Q: The target is a DUF6894 domain-containing protein, with this sequence: MLRYFFDIRDGTGLYPDEEGLEFPDQRSAEMEAARTLGELARDFAALDDRHDVAIEVRTEDGAVFKAAFIFETRHPRQ

The starting nanobody, numbered sequentially along the chain, is: QVQLVESGGGLVQAGGSLRLSCAASGYTSRIINMGWYRQAPGKERELVAGIIGPSRRTYYADSVKGRFTISRDNAKNTVYLQMNSLKPEDTAVYYCAALRLGPGTTYYWGQGTQVTVSS

Predicted structure:
């Protein structure tokens, strides 16, 4: 069991997880981050007001995984 | 485990206002998102508004922008939905929902509160 921290990043900044959660391996922590991100992205995809959001996973030894839902819109021609 | 309790629903005339409240209890430290959904008879449940816990960024369905405001009390695990300029088409059961990050993470749902807007 290691402790993994799930920082939230959106358009306003990065918001550190100060508490963390214990998982038996990194894959389990990655799956949790990806699943949670998917639920957030589903809500955002239903809106005209598109939002980027990321979950950045780290241990005490540094970053180990990032997942992001990113909306990128091509600029209209002028 | 998270419990969500809604309040503030009722009957109101078109053009009126209501304020819904949703109090969260239990394992609330891992809630990363809270929001309001609604379901009218014969329709699918739809997102109304939400708030991201860490950043407090809010987002709204197009049908309610400019009329509804979601907010959160820092000292409480309580989320509010201020509903202004209500229309008959806003008539629905309004559900509070919370997304928790952790093993077995899902949306947690309240029992719902009825909002009826008369013409």
């Amino acid at each position: 069991m290691l402790r993994y921290f799930f920082d939230i990043r959106d358009g306003t900044g990065l918001y550190p997880d100060e508490e963390g959660l214990e998982f038996p391996d990194q894959r389990s922590a990655e799956m949790e981050a990806a699943r949670t991100l998917g639920e957030l992205a589903r809500d955002f995809a239903a809106l005209d007001d598109r939002h980027d959001v990321a979950i950045e996973v780290r241990t005490e030894d540094g970053a180990v995984f990032k997942a992001a839902f990113i909306f990128e819109t091509r600029h209209p021609r002028q | 485990q998270v419990q969500l309790v809604e309040s503030g629903g009722g009957l109101v005339q078109a053009g009126g206002s209501l304020r819904l409240s949703c109090a969260a209890s239990g394992y609330t430290s891992r809630i990363i998102n809270m929001g309001w959904y609604r379901q009218a008879p014969g329709k699918e449940r739809e997102l109304v508004a939400g708030i991201i816990g860490p950043s407090r960024r809010t987002y709204y369905a197009d049908s309610v922008k400019g009329r509804f405001t979601i907010s959160r009390d820092n000292a409480k695990n309580t989320v509010y939905l201020q509903m202004n300029s209500l229309k008959p088409e806003d008539t629905a059961v309004y559900y509070c929902a919370a997304l928790r990050l952790g093993p077995g993470t899902t949306y947690y749902w309240g029992q719902g509160t009825q909002v009826t807007v008369s013409s």

A: None of these binders has been made or assayed, so every structure and binding effect is a prediction.

Q: What happens with Arg30 to Gly in CDR1, Ser55 to Tyr and Tyr59 to Phe in CDR2, and Gly102 to Ala in CDR3?

A: Predicted affinity decreases sharply, and the pose becomes unreliable. The mutations remove the side chains that form a salt bridge with target Asp17 (Arg30) and a hydrogen bond with target Asp10 (Ser55). They also alter Tyr59, which rests on target Phe44 and Leu47, and Gly102, whose backbone bonds to target Glu32. No single mutation can be blamed.

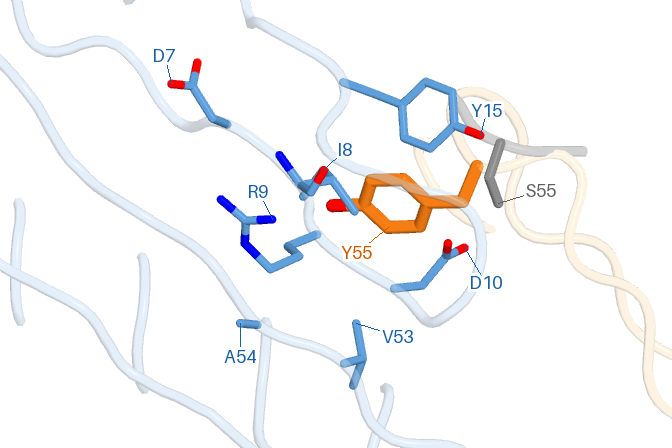
Ser55 to Tyr on the baseline pose near target Asp10 and Tyr15, with the old side chain gray, the new one orange and target residues blue. Each close-up shows one of several predicted models, with close polar atoms joined by dashes; some don't hold up in repeat predictions, and the text doesn't count them.

Q: What about Ile32 to Met in CDR1, Thr58 to Gln in CDR2, and Leu101 to His and Thr106 to Gln in CDR3?

A: This candidate is predicted to bind much worse, with no trustworthy pose. In the baseline, Ile32 meets target Thr36, and Leu101 lies against target Phe6, Glu32 and Thr36, while both threonines only graze the target. Polar histidine may suit the leucine's site poorly, but that is untested alone.

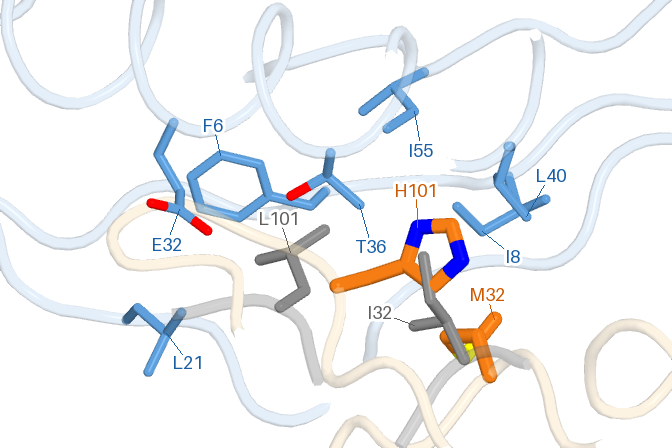
Leu101 to His and Ile32 to Met on the baseline pose, near target Phe6, Glu32 and Thr36.

Q: And Ser55 to Tyr by itself?

A: It is expected to reduce affinity. Serine hydrogen-bonds to target Asp10 and sits against Tyr15, whereas tyrosine finds no lasting contact. The ring is probably too large to place its hydroxyl there, and new packing on target Thr36 and Leu40 elsewhere does not compensate.

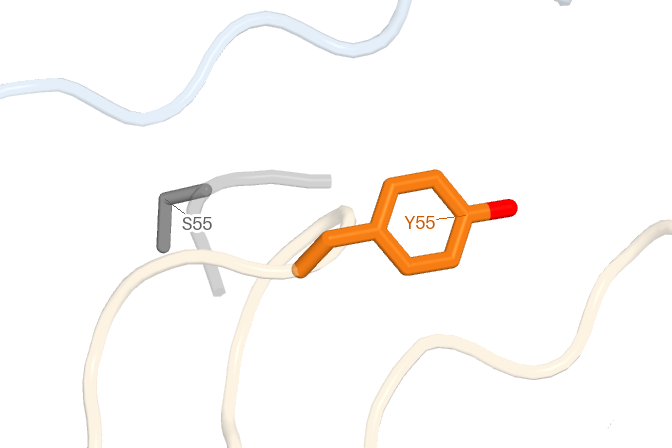
Ser55 to Tyr, with the old binder overlaid on the new pose.

Q: How does Ser55 to Phe fare with Tyr107 to Phe in CDR3?

A: The pair is predicted to destabilize the complex severely, leaving its geometry uncertain. Both mutations remove a hydroxyl from a residue that hydrogen-bonds to a target aspartate: Ser55 to Asp10, and Tyr107 to Asp43. Those acids plausibly need polar partners.

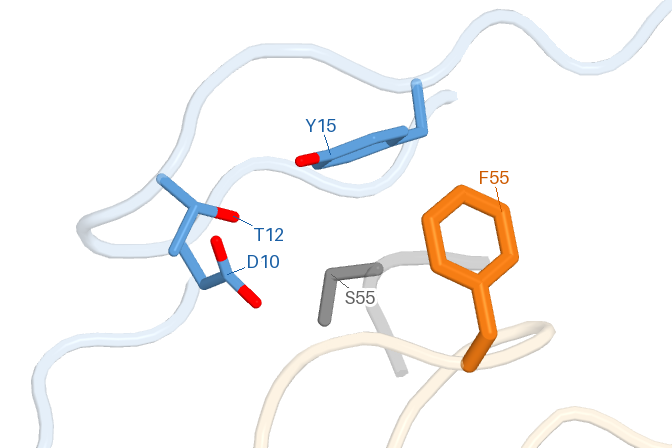
Ser55 to Phe on the baseline pose, beside target Asp10, Thr12 and Tyr15.

Q: What does Asn33 to Tyr do in CDR1?

A: Predicted affinity increases, and this becomes the baseline. Asparagine packs against target Leu40, while tyrosine also reaches Phe44, a turn further along the helix. The ring probably covers this hydrophobic patch better than a short amide does. The binder's framework Tyr37 also gains packing against target Asp43.

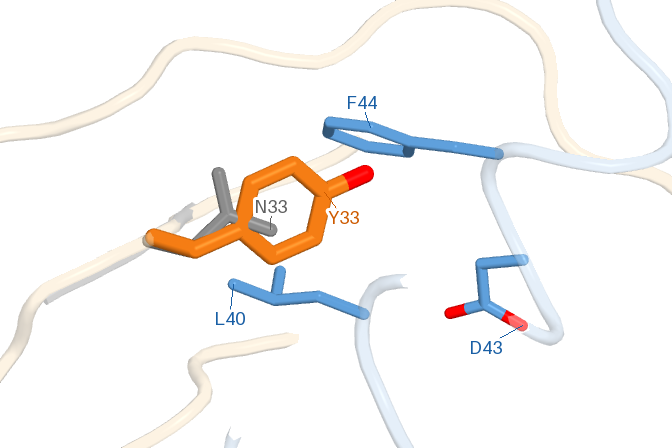
Asn33 to Tyr beside target Leu40, Asp43 and Phe44.

Q: What about Pro103 to Glu in CDR3?

A: The candidate is predicted to bind worse. Proline rests on target Leu21 and Phe23, but glutamate only brushes target Glu32, so lost nonpolar packing may be the cost in this baseline. A salt bridge from binder Lys65 to target Asp49 also disappears.

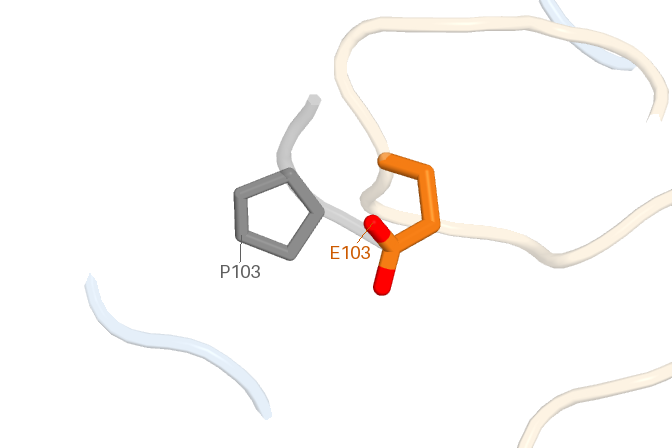
Pro103 to Glu, with the old binder overlaid on the new pose.

Q: What follows from Tyr27 to Thr in CDR1, Tyr59 to Arg in CDR2, and Leu99 to His and Leu101 to Phe in CDR3?

A: Together they are expected to reduce affinity greatly. Thr27 adds only a faint contact. Phe101 extends beyond target Phe6 to Ala33, Thr36 and Ile55, and His99 trades packing on target Glu39 for a hydrogen bond. However, the pose shifts: Arg59 lacks tyrosine's contacts with target Phe44 and His51, binder Tyr33 leaves target Leu40, and binder Tyr37 leaves target Asp43. The local gains seem to be outweighed by losses along the helix.

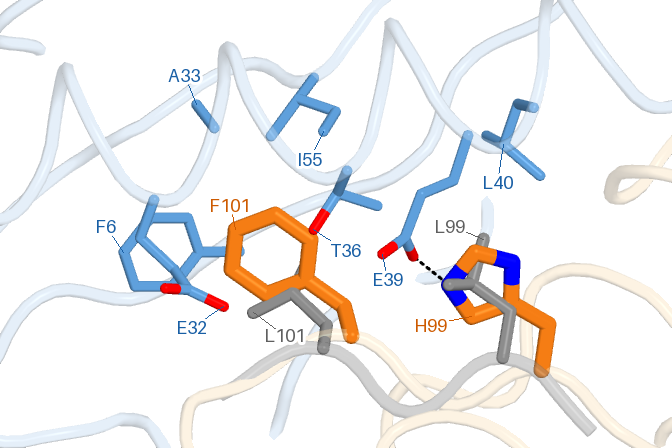
Leu101 to Phe and Leu99 to His, near target Phe6, Thr36, Glu39 and Leu40.

Q: How about Pro54 to Ser in CDR2 with Tyr107 to Arg in CDR3?

A: Predicted affinity decreases. Tyr107 packs on target Glu39 and hydrogen-bonds to Asp43, and arginine forms salt bridges with both, though close to the positive Arg42. Meanwhile, Ser54 loses proline's packing on target Ile8 and Tyr15, and neighboring Ser55 loses its bond to target Asp10. A loosened CDR2 is a plausible cause, though neither mutation is isolated.

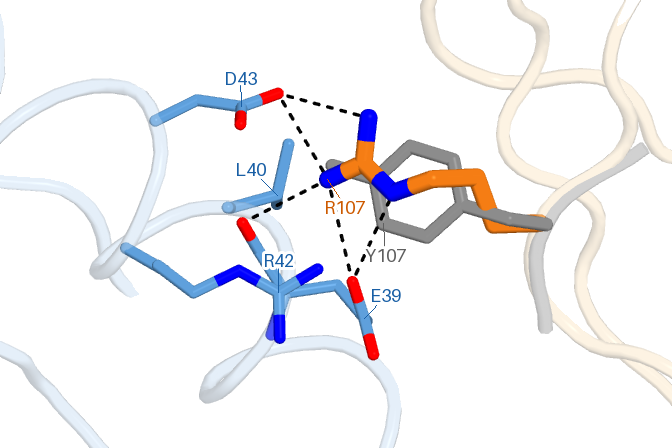
Tyr107 to Arg among target Glu39, Arg42 and Asp43.

Q: And Gly104 to Lys in CDR3?

A: It is predicted to destabilize the complex. Both residues merely skim target Glu32 and Arg35. Binder Ile32 gains target Ile8 and the Lys65 salt bridge is lost, but the contacts offer no clear explanation.

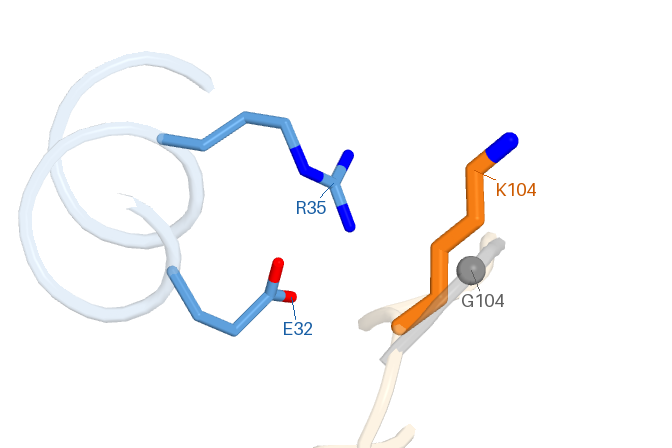
Gly104 to Lys near target Glu32 and Arg35.

Q: What happens with Ile52 to Leu in CDR2 and Gly104 to Glu?

A: This pair is expected to enhance affinity, and both mutations enter the baseline. Packing at position 52 moves from target Phe44 to Asp10, while Glu104 stays on the fringe of target Glu32 and Arg35. The contacts do not show which mutation helps. The Lys65 salt bridge is lost here too, so it appears dispensable.

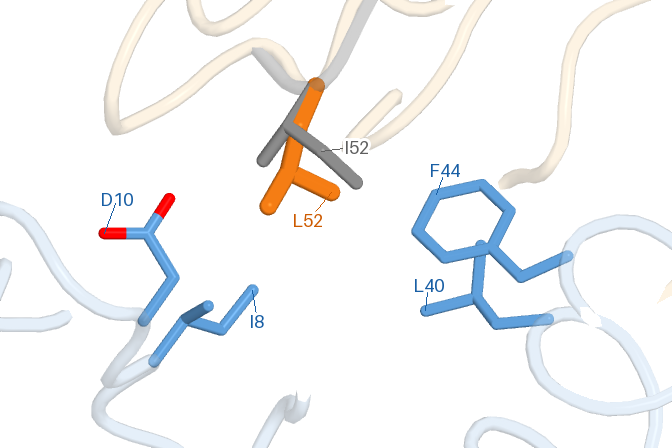
Ile52 to Leu among target Ile8, Asp10, Leu40 and Phe44.

Q: What about Gly53 to Val in CDR2, plus Arg100 to Glu, Pro103 to Glu and Tyr107 to Arg in CDR3?

A: The candidate is predicted to bind better, and all four carry forward. Arg107 replaces tyrosine's contacts with salt bridges to target Glu39 and Asp43 and a hydrogen bond to the Glu39 backbone, a good chemical match for that acidic stretch. Val53 makes no stable contact, and Glu100 and Glu103 touch only lightly. Binder Tyr27 gains a hydrogen bond to target Glu19, and binder Ile32 gains packing on target Thr36 and Leu40.

Credit cannot be divided. Pro103 has already drifted from its partners in this baseline, which may explain why glutamate is now tolerated.

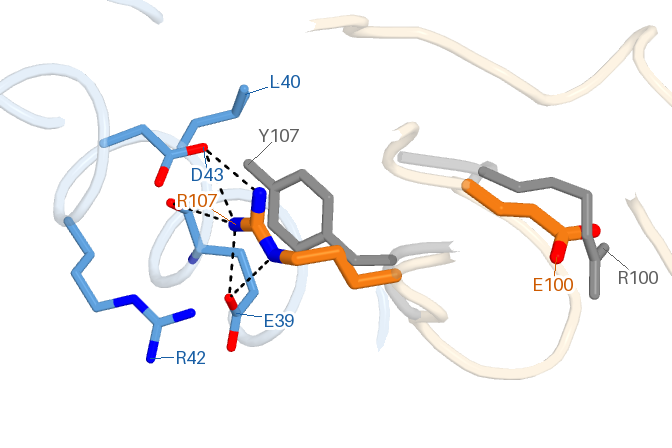
Tyr107 to Arg and Arg100 to Glu, with target Glu39, Arg42 and Asp43.

Q: How does Thr105 to Pro fare in CDR3?

A: Predicted affinity falls. Threonine hydrogen-bonds to target Glu32 and Thr36, using both backbone and side chain. Proline keeps the packing on target Arg35 and Thr36 but has neither a hydroxyl nor a backbone NH, which likely explains the loss of those bonds.

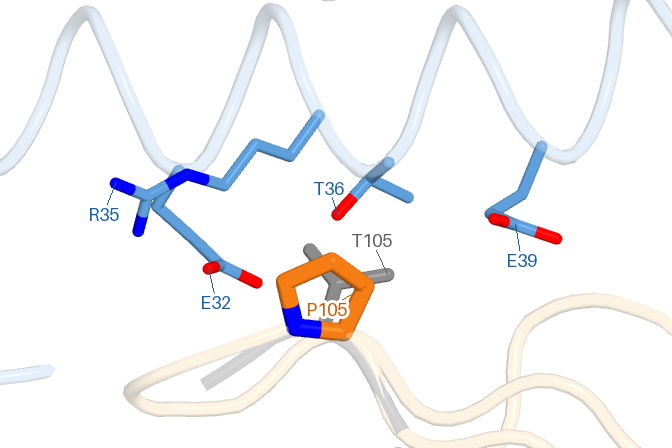
Thr105 to Pro beside target Glu32, Arg35 and Thr36.

Q: And Ser55 to Asp?

A: It is expected to reduce affinity. Aspartate still meets target Tyr15 but loses the hydrogen bond to Asp10, whose negative charge it shares. Binder Tyr27 and Ser29 also release target Glu19. Like the aromatic replacements, it apparently cannot supply a small hydrogen-bond donor.

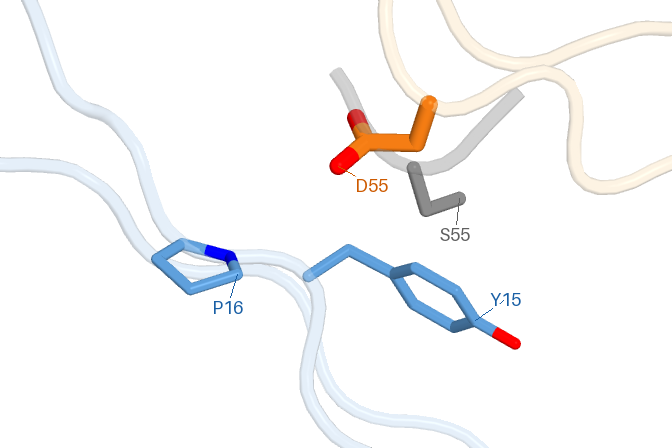
Ser55 to Asp near target Tyr15 and Pro16, with the old binder overlaid on the new pose.

Q: What do Tyr33 to Asn, Tyr59 to Phe, Gly102 to Glu and Arg107 to Gln do together?

A: They are predicted to destabilize the complex greatly, and no dependable pose emerges. The candidate gives up the Tyr33 ring that covers target Leu40 and Phe44, along with the charge behind Arg107's salt bridges. It also adds an acid where Gly102 bonds to target Glu32 and removes Tyr59's hydroxyl. Any of these could contribute.

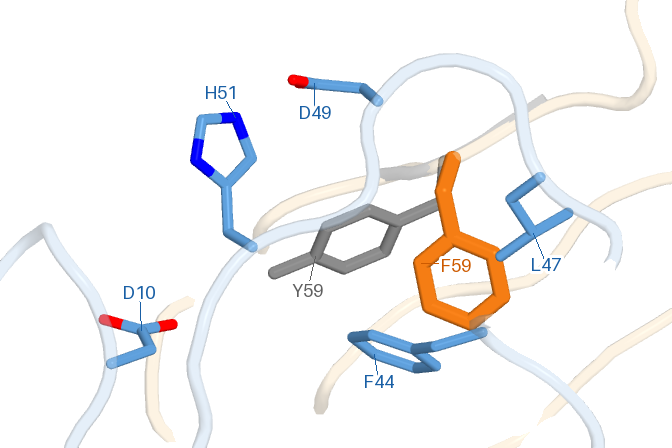
Tyr59 to Phe on the baseline pose, near target Phe44, Leu47 and His51.

Q: What about Arg30 to Phe in CDR1?

A: Predicted affinity drops steeply. Arginine forms salt bridges with target Asp17 and Glu19 and lies against Leu21, while phenylalanine only packs on Asp17. Binder Tyr27 and Ser29 lose their bonds to target Glu19 as well, suggesting that the positive charge anchors CDR1 to this acidic loop.

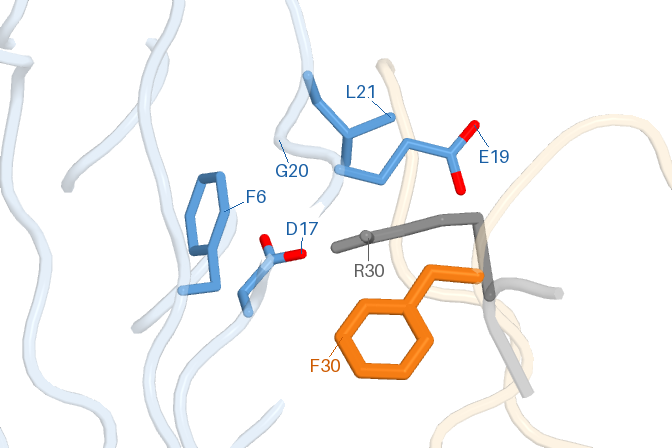
Arg30 to Phe beside target Asp17, Glu19 and Leu21.

Q: And Arg57 to Lys in CDR2?

A: Predicted affinity is essentially unchanged, so the baseline keeps arginine. Lysine retains the packing on target His51 without the hydrogen bond, which suggests that bond contributes little.

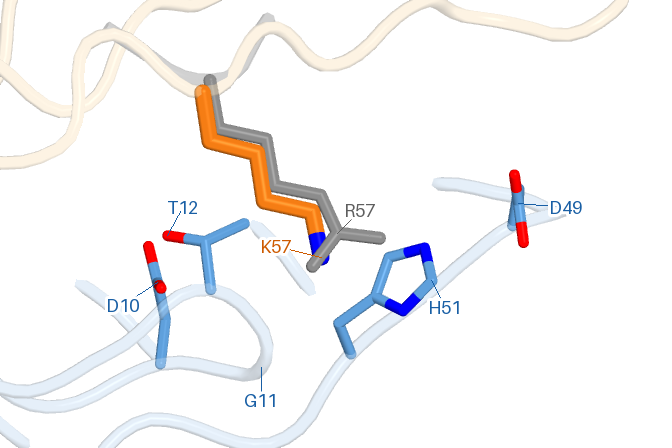
Arg57 to Lys near target Asp10, Asp49 and His51.

Q: Which design comes out best?

A: It is the one carrying Asn33 to Tyr, Ile52 to Leu, Gly53 to Val, Arg100 to Glu, Pro103 to Glu, Gly104 to Glu and Tyr107 to Arg. It is predicted to bind far better than the start, with a confidently modelled interface.

Its sequence is: QVQLVESGGGLVQAGGSLRLSCAASGYTSRIIYMGWYRQAPGKERELVAGILVPSRRTYYADSVKGRFTISRDNAKNTVYLQMNSLKPEDTAVYYCAALELGEETTRYWGQGTQVTVSS

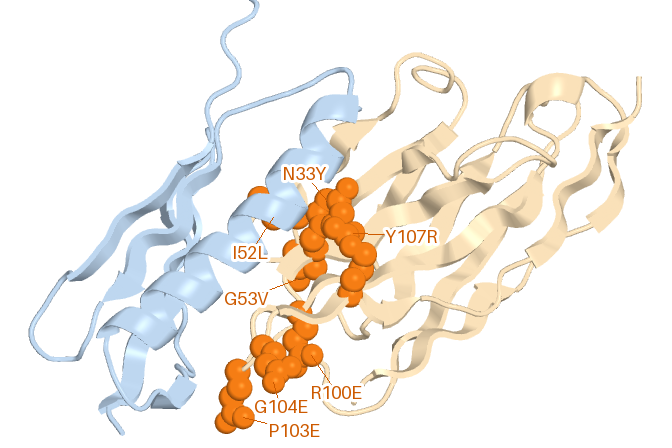
The final complex, with the target pale blue, the binder pale orange and side chains that differ from the start as orange spheres.

Q: What does this target want from a binder?

A: The predictions favor nonpolar cover for its hydrophobic patches, with donors and positive charges facing its acids. Single mutations give the firmest support to binder Arg30 against target Asp17 and Glu19, an aromatic Tyr33 over Leu40 and Phe44, a small Ser55 bonding to Asp10, and Thr105 bonding to Glu32 and Thr36.

Combined mutations suggest, less firmly, Arg107 facing target Glu39 and Asp43, Pro54 on Ile8 and Tyr15, Tyr59 on Phe44 and Leu47, and leucines at 99 and 101 against the helix and Phe6, with glycine kept at 102. Position 57 accepts arginine or lysine, and the effect of glutamate at 103 appears to depend on its surroundings.

The predictions disfavor bulky or acidic residues at 55, loss of the charge at 30, lysine at 104, proline at 105, and combinations that pull the binder off the target's helix.